Nanobody variants against the bacterial GlcG protein

The nanobody covers a surface of GlcG where helices meet loops. Charged side chains lie beside nonpolar ones, and the loops expose backbone groups that can form hydrogen bonds. All structures and binding effects described here are computed, not measured, and may be mistaken.

Target sequence: MLTLDKARIIIAEAMKMGAAKGFKPLTIAVLDAGGALIALERADGSSRMRPDIAMGKANGAIAMGMGSRAIWQRAEQQPYFIQSMNALAKGVLVPVPGGVLVRGEGNVILGAVGITGDTSDNDEAAATAGIEAAGFTADGG

Starting nanobody: QLQLVESGGGLVQAGGSMRLSCAASRNIALDILGWHRQAPGKQRELVAKILFTATDYADSVKGRFTISRDNTKNTVYLQMNSLKVEDTAVYYCAAVELFSSDEYWGQGTQVTVSS

Modelled complex:
């Protein structure tokens, strides 16, 4: 199960990895399988828009059932489709890497992690590190 | 690198309308665009944001303000209707480039709503 305790591990390890690699300040959101917020941390120096971006990456991944890297690749090939999906999600879909599915036993989606603050590739790497440290499978798409 | 320049602010009577513009120095189709405001003695708050065609608004301005953009002019707008004295603030245009996460801010434009 993706509990609060597990979400705290994810956030702490993602923050730790980001600090070790010299990433810009990160904002990390953990959503459950229904897209509800479990936990969010915004590092000092991050702007007010960062929580919305982090949640949009994670919610988009849950809503489409695929990590936001796959959503981004789809957007490059079929931008009108992803624009429509963003509208259906009421803007809570950010189609660049950094929205990573949390998968459990049997490849079940337990939730998603969304990170913003550095490049999208680095955001995804931090999310992956946090998810794996908590004992789950990361699926960035 | 992105430069944002706001215009359109000024003095307006309560109940009136005003349109703010924000000119961008490059194409903004792949940016999250927003308007923020800061009233005297208060923290800066998000007013409206737009990504592609999807918009979101602060509760205090829903139904009165509309964010839009014209990608051919690299410009984002804030149409403000039914203005209240409480809308008095410096309004800032902001952009977040999706892939890099880089943030850009304009200099701000003053909106003053008199009773």

Residues are numbered sequentially along each chain, without an antibody numbering scheme. The nanobody's binding loops are CDR1, CDR2 and CDR3. Each trial makes a mutation in the incumbent, the best design so far, and is judged against it.

Trial 1. What happens when L51G removes a leucine side chain from CDR2? Prediction: The modelled interface deteriorates sharply. Leu51 only grazes the target's Asn86, Leu93 and Pro95, yet with glycine the nanobody cannot be placed reliably. Such light contacts do not explain so large a loss. The leucine's nonpolar bulk may help to seat the loop, which glycine would leave more flexible. The starting design remains the incumbent.

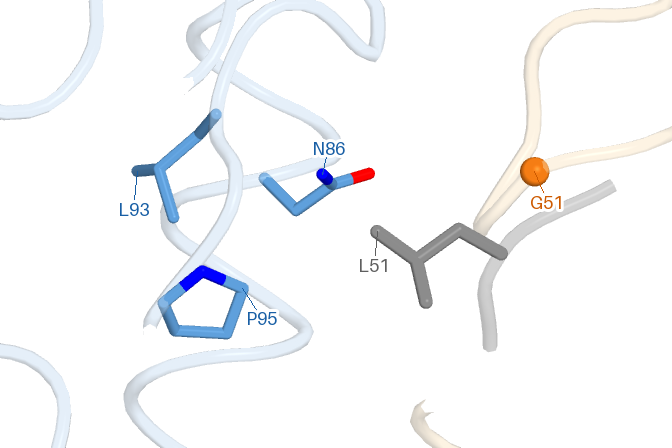
L51G is shown with the old side chain in gray, the new residue in orange, and target Asn86, Leu93 and Pro95 in blue. Dashes in these pictures mark polar contacts in a single prediction; only those that persist from model to model count as bonds in the text.

Trial 2. How does E103D, which shortens an acidic side chain in CDR3, affect the design? Prediction: The modelled interface is essentially unchanged. Glu103 forms a salt bridge with target Arg50 and a hydrogen bond with target Ser47. Aspartate keeps the salt bridge but loses the bond to the serine, which suggests that this bond adds little. The incumbent retains Glu103.

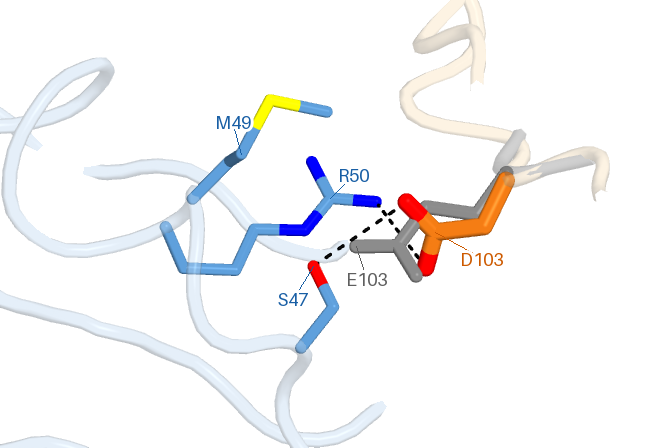
E103D is shown with target Ser47, Met49 and Arg50.

Trial 3. F99K exchanges an aromatic ring in CDR3 for a flexible, positively charged chain. What follows? Prediction: The modelled interface improves. Phe99 rests against the target's Trp72, Val96, Pro97 and Ser120, and its backbone hydrogen-bonds to that serine. Lysine preserves the backbone bonding and the packing with Trp72 and Val96, giving up the rest. No new contact accounts for the gain, although a more polar side chain may suit a partly exposed position. F99K is carried forward.

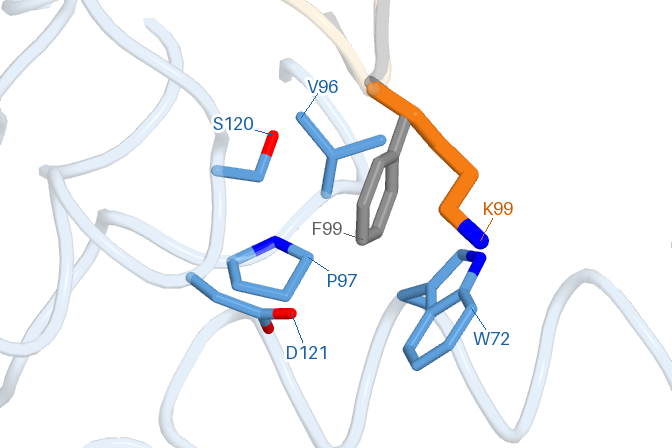
F99K appears beside target Trp72, Val96, Pro97, Ser120 and Asp121.

Trial 4. What is the effect of I32H, which puts a polar ring in place of a branched hydrocarbon in CDR1? Prediction: The modelled interface improves greatly. Ile32 lies against target Met49 and Ile53. Histidine keeps that packing, extends it to target Asp52, and hydrogen-bonds to Asp52 and the Met49 backbone. The ring probably succeeds by satisfying polar groups that isoleucine cannot. Nearby, binder Lys49 gains a hydrogen bond to the backbone of target Arg48, and binder Leu51 meets Asp52. Binder Phe52 trades target Gln83 for Gly91, while binder Leu98 leaves target Val96. I32H joins F99K in the incumbent.

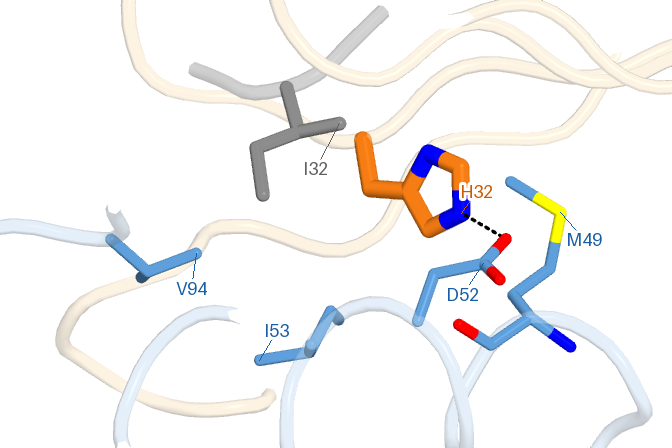
I32H is drawn with target Met49, Asp52, Ile53 and Val94.

Trial 5. How does the design fare when F52Q replaces a CDR2 ring with an amide? Prediction: There is a large deterioration in the modelled interface. Phe52 sits against the target's Asn86, Gly91, Val94 and Pro95, whereas glutamine reaches only Asn86 and Gly91. Losing the ring's cover over the nonpolar valine and proline is the likely cost. Shifts elsewhere, including a new contact between binder Leu30 and target Pro95, do not make up for it. Phe52 stays.

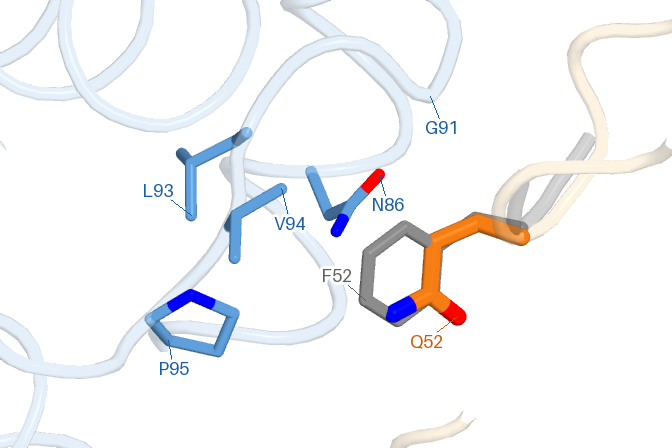
F52Q is shown among target Asn86, Gly91, Leu93, Val94 and Pro95.

Trial 6. H32F swaps one ring for another in CDR1. What is the result? Prediction: The modelled interface deteriorates badly. Phenylalanine still touches target Met49, Asp52 and Ile53, but its side chain cannot make histidine's hydrogen bonds. Binder Lys49 also loses its bond to the target's Arg48 backbone. Taken with the isoleucine result, this suggests that packing alone is not enough here. The incumbent keeps His32.

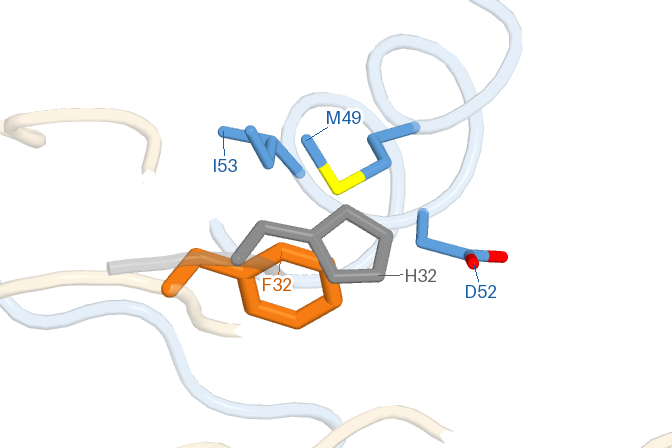
H32F appears with target Met49, Asp52 and Ile53.

Trial 7. What comes of L51Q, which gives this CDR2 position a polar side chain of similar size? Prediction: The modelled interface deteriorates by a wide margin. In the incumbent, Leu51 lies against target Asp52 and Val94. Glutamine instead hydrogen-bonds to the backbone of target Gly91 and Leu93, while binder His32 loses its bonds to target Met49 and Asp52. The new bonds seem to come at the expense of a more valuable arrangement next door. Leu51 is retained.

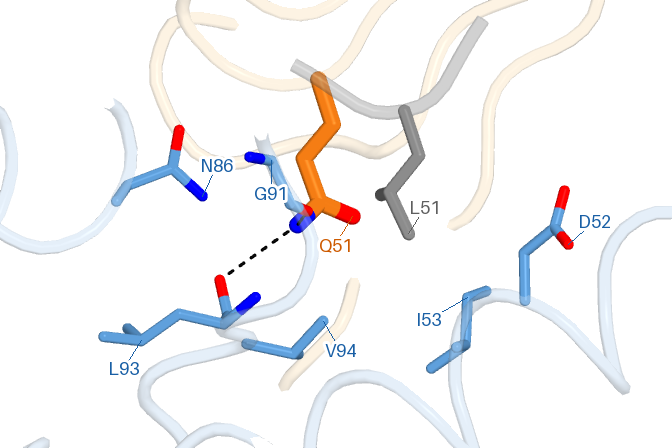
L51Q is drawn with target Asp52, Ile53, Asn86, Gly91, Leu93 and Val94.

Trial 8. Where does K99H, placing histidine in CDR3, leave the design? Prediction: The modelled interface holds roughly steady. Like lysine, histidine contacts target Trp72 and Val96 and bonds through its backbone to target Ser120. Because histidine is mostly uncharged at neutral pH, a full positive charge is probably unnecessary here. Lys99 remains in the incumbent.

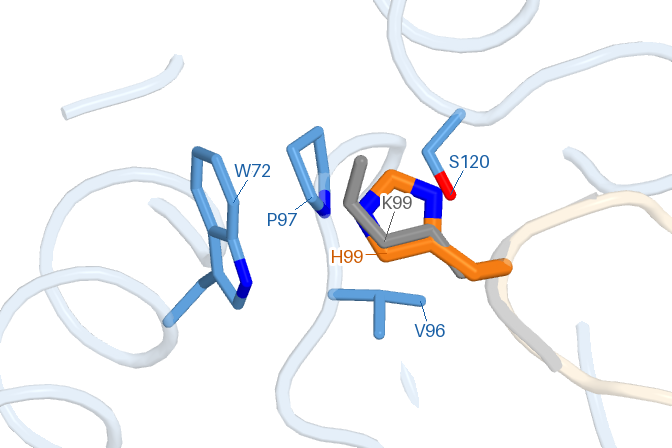
K99H is shown beside target Trp72, Val96, Pro97 and Ser120.

Trial 9. K49N turns a CDR2 lysine into a shorter, neutral amide. How does it compare? Prediction: The modelled interface deteriorates severely. Lys49 forms a salt bridge with target Asp52 and a hydrogen bond to the backbone of target Arg48. Asparagine makes neither and merely brushes Asp52. Binder His32 loses its hydrogen bonds to the target as well, so these binder residues appear to support each other. The mutation is dropped.

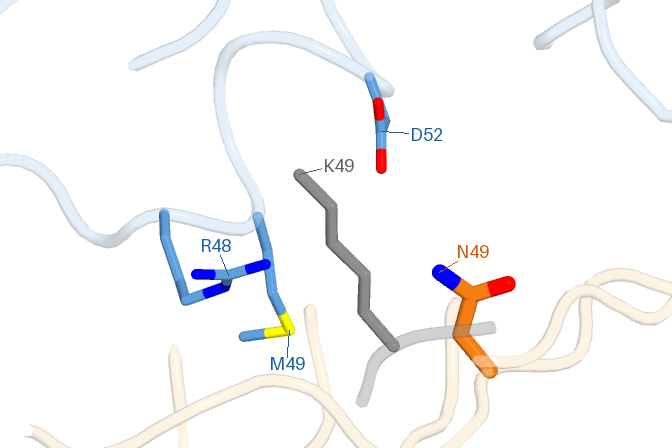
K49N appears with target Arg48, Met49 and Asp52.

Trial 10. What does D31Y do by replacing a small acid in CDR1 with a large aromatic residue? Prediction: It improves the modelled interface. Neither aspartate nor tyrosine makes a lasting contact with the target, so direct contacts offer no explanation. Binder Lys49 does gain packing against target Met49, and an indirect effect through loop shape or the removal of negative charge is possible. The incumbent now carries D31Y/I32H/F99K.

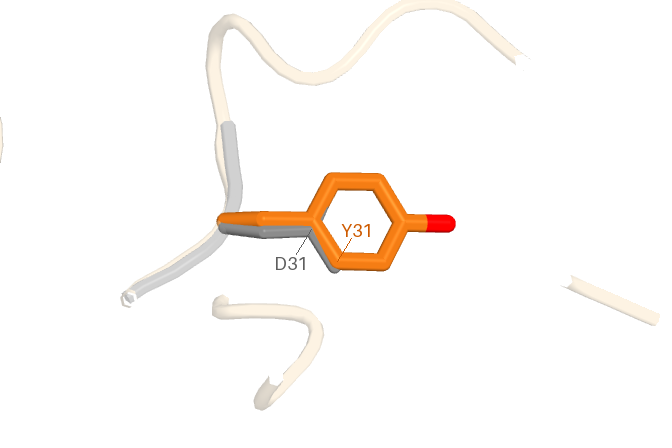
D31Y is shown with no target residue near enough to be drawn.

Trial 11. How does the design respond to H32K, which puts a long, positively charged side chain into CDR1? Prediction: A steep deterioration of the modelled interface follows. His32 fits against target Met49, Asp52 and Ile53 while supplying hydrogen bonds. With lysine, no dependable binding arrangement emerges, so there are no new contacts to inspect. A charge opposite to that of Asp52 is apparently no substitute for histidine's shape and bonding geometry. His32 stays.

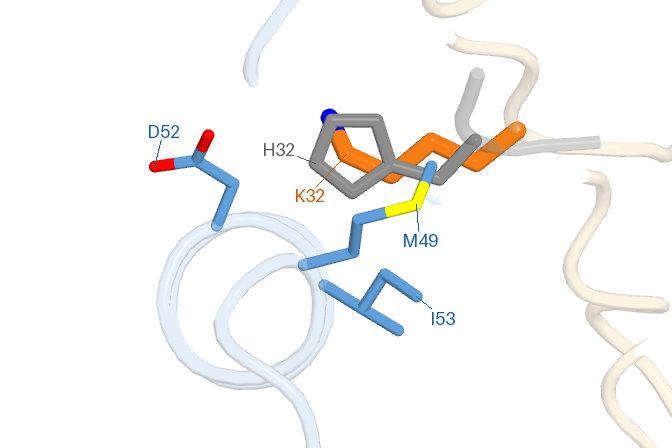
H32K is drawn beside target Met49, Asp52 and Ile53.

Trial 12. What happens when L51R introduces arginine into CDR2? Prediction: The modelled interface deteriorates greatly. Leu51 nestles against target Asp52 and Val94, but the arginine variant cannot be positioned with confidence. Since glycine and glutamine also fare poorly, the position seems to need a moderately sized nonpolar side chain, even with an acid nearby. The incumbent stands.

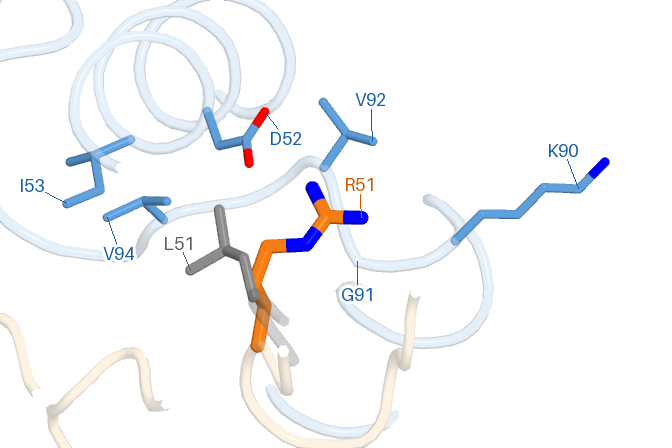
L51R is shown with target Asp52, Ile53, Lys90, Gly91, Val92 and Val94.

Trial 13. F52W enlarges an aromatic side chain in CDR2. What is the outcome? Prediction: With tryptophan, the modelled interface deteriorates heavily. The new ring keeps phenylalanine's contacts with target Asn86, Gly91 and Pro95 and adds a hydrogen bond to the backbone of target Leu93, but it loses target Val94. Neighbouring binder Thr53 also loses its bonds to the backbone of target Lys90 and Gly91, perhaps because the larger ring displaces the loop. Glutamine likewise gives up Val94, hinting that this contact matters. Phe52 is kept.

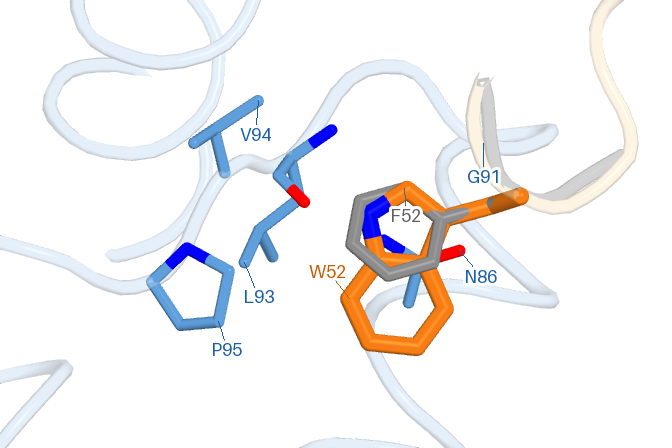
F52W appears among target Asn86, Gly91, Leu93, Val94 and Pro95.

Trial 14. What follows from K49D, a charge reversal in CDR2? Prediction: The modelled interface deteriorates drastically. Lysine's salt bridge with target Asp52 gives way to an acid close to another acid, which is expected to be repulsive. Its contacts with target Arg48 and Met49 disappear, as do the hydrogen bonds from binder His32. Neutral asparagine also does badly, so repulsion is probably only part of the cost. The incumbent retains Lys49.

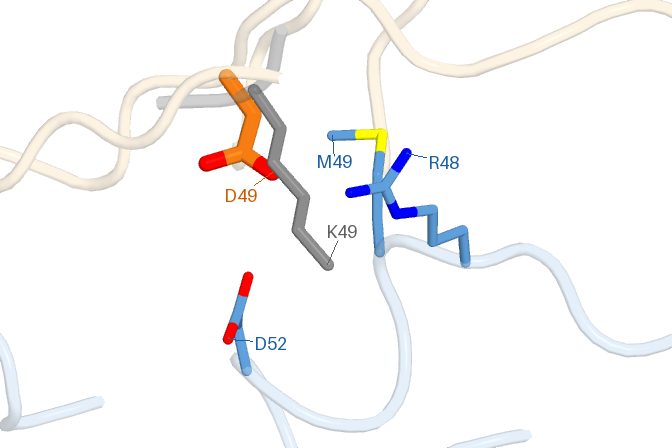
K49D is drawn with target Arg48, Met49 and Asp52.

Trial 15. How does K49V, with a short nonpolar side chain at the same position, perform? Prediction: Again the modelled interface deteriorates sharply. Valine scarcely reaches target Asp52 and cannot reproduce lysine's salt bridge or its bond to the target backbone. Binder His32 and Leu51 lose their hold on Asp52 too. All the replacements tried here point to a need for lysine's reach and positive charge, though they do not separate the two. Lys49 stays.

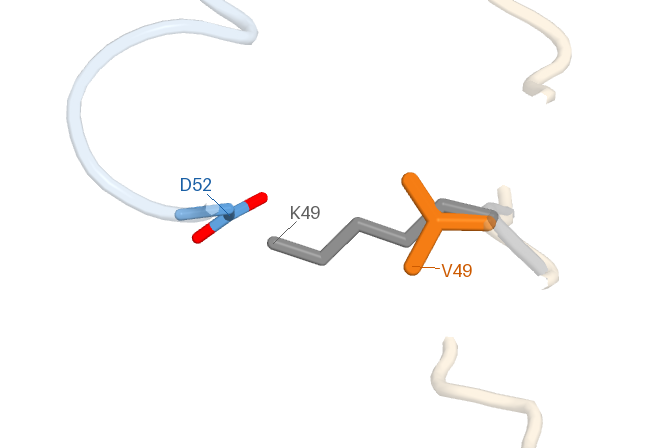
K49V is shown near target Asp52, with the old binder laid onto the new pose.

The best design overall is D31Y/I32H/F99K. Its modelled interface is greatly improved over that of the starting nanobody and is predicted with confidence.

Final nanobody: QLQLVESGGGLVQAGGSMRLSCAASRNIALYHLGWHRQAPGKQRELVAKILFTATDYADSVKGRFTISRDNTKNTVYLQMNSLKVEDTAVYYCAAVELKSSDEYWGQGTQVTVSS

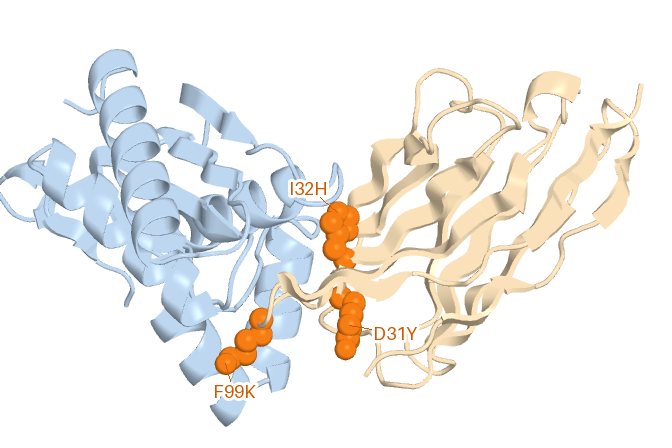
The final complex has the target in pale blue, the binder in pale orange, and the side chains changed by D31Y/I32H/F99K as orange spheres.

What does GlcG want from a binder? The predictions favor a closely fitted network around the target's helical Asp52 and nearby Arg48 and Met49. Binder position 32 does best with histidine, which both packs and hydrogen-bonds, and position 49 with lysine, which reaches the acid and the target backbone. Beside them, leucine at binder position 51 and phenylalanine at 52 supply nonpolar cover for target Val94, with the ring also covering Pro95.

The tested CDR3 positions are more tolerant. Binder position 99 bonds to target Ser120 through its backbone and accepts lysine or histidine, with lysine preferred to phenylalanine. Either acid at binder position 103 pairs with target Arg50. In CDR1, tyrosine is favored over aspartate at position 31 despite making no steady contact.

The predictions argue against nonpolar residues or lysine at binder position 32, short or acidic residues at 49, glycine or polar residues at 51, and an amide or a larger ring at 52. They also disfavor adding a hydrogen bond where it costs existing packing and a neighbour's bonds to the target.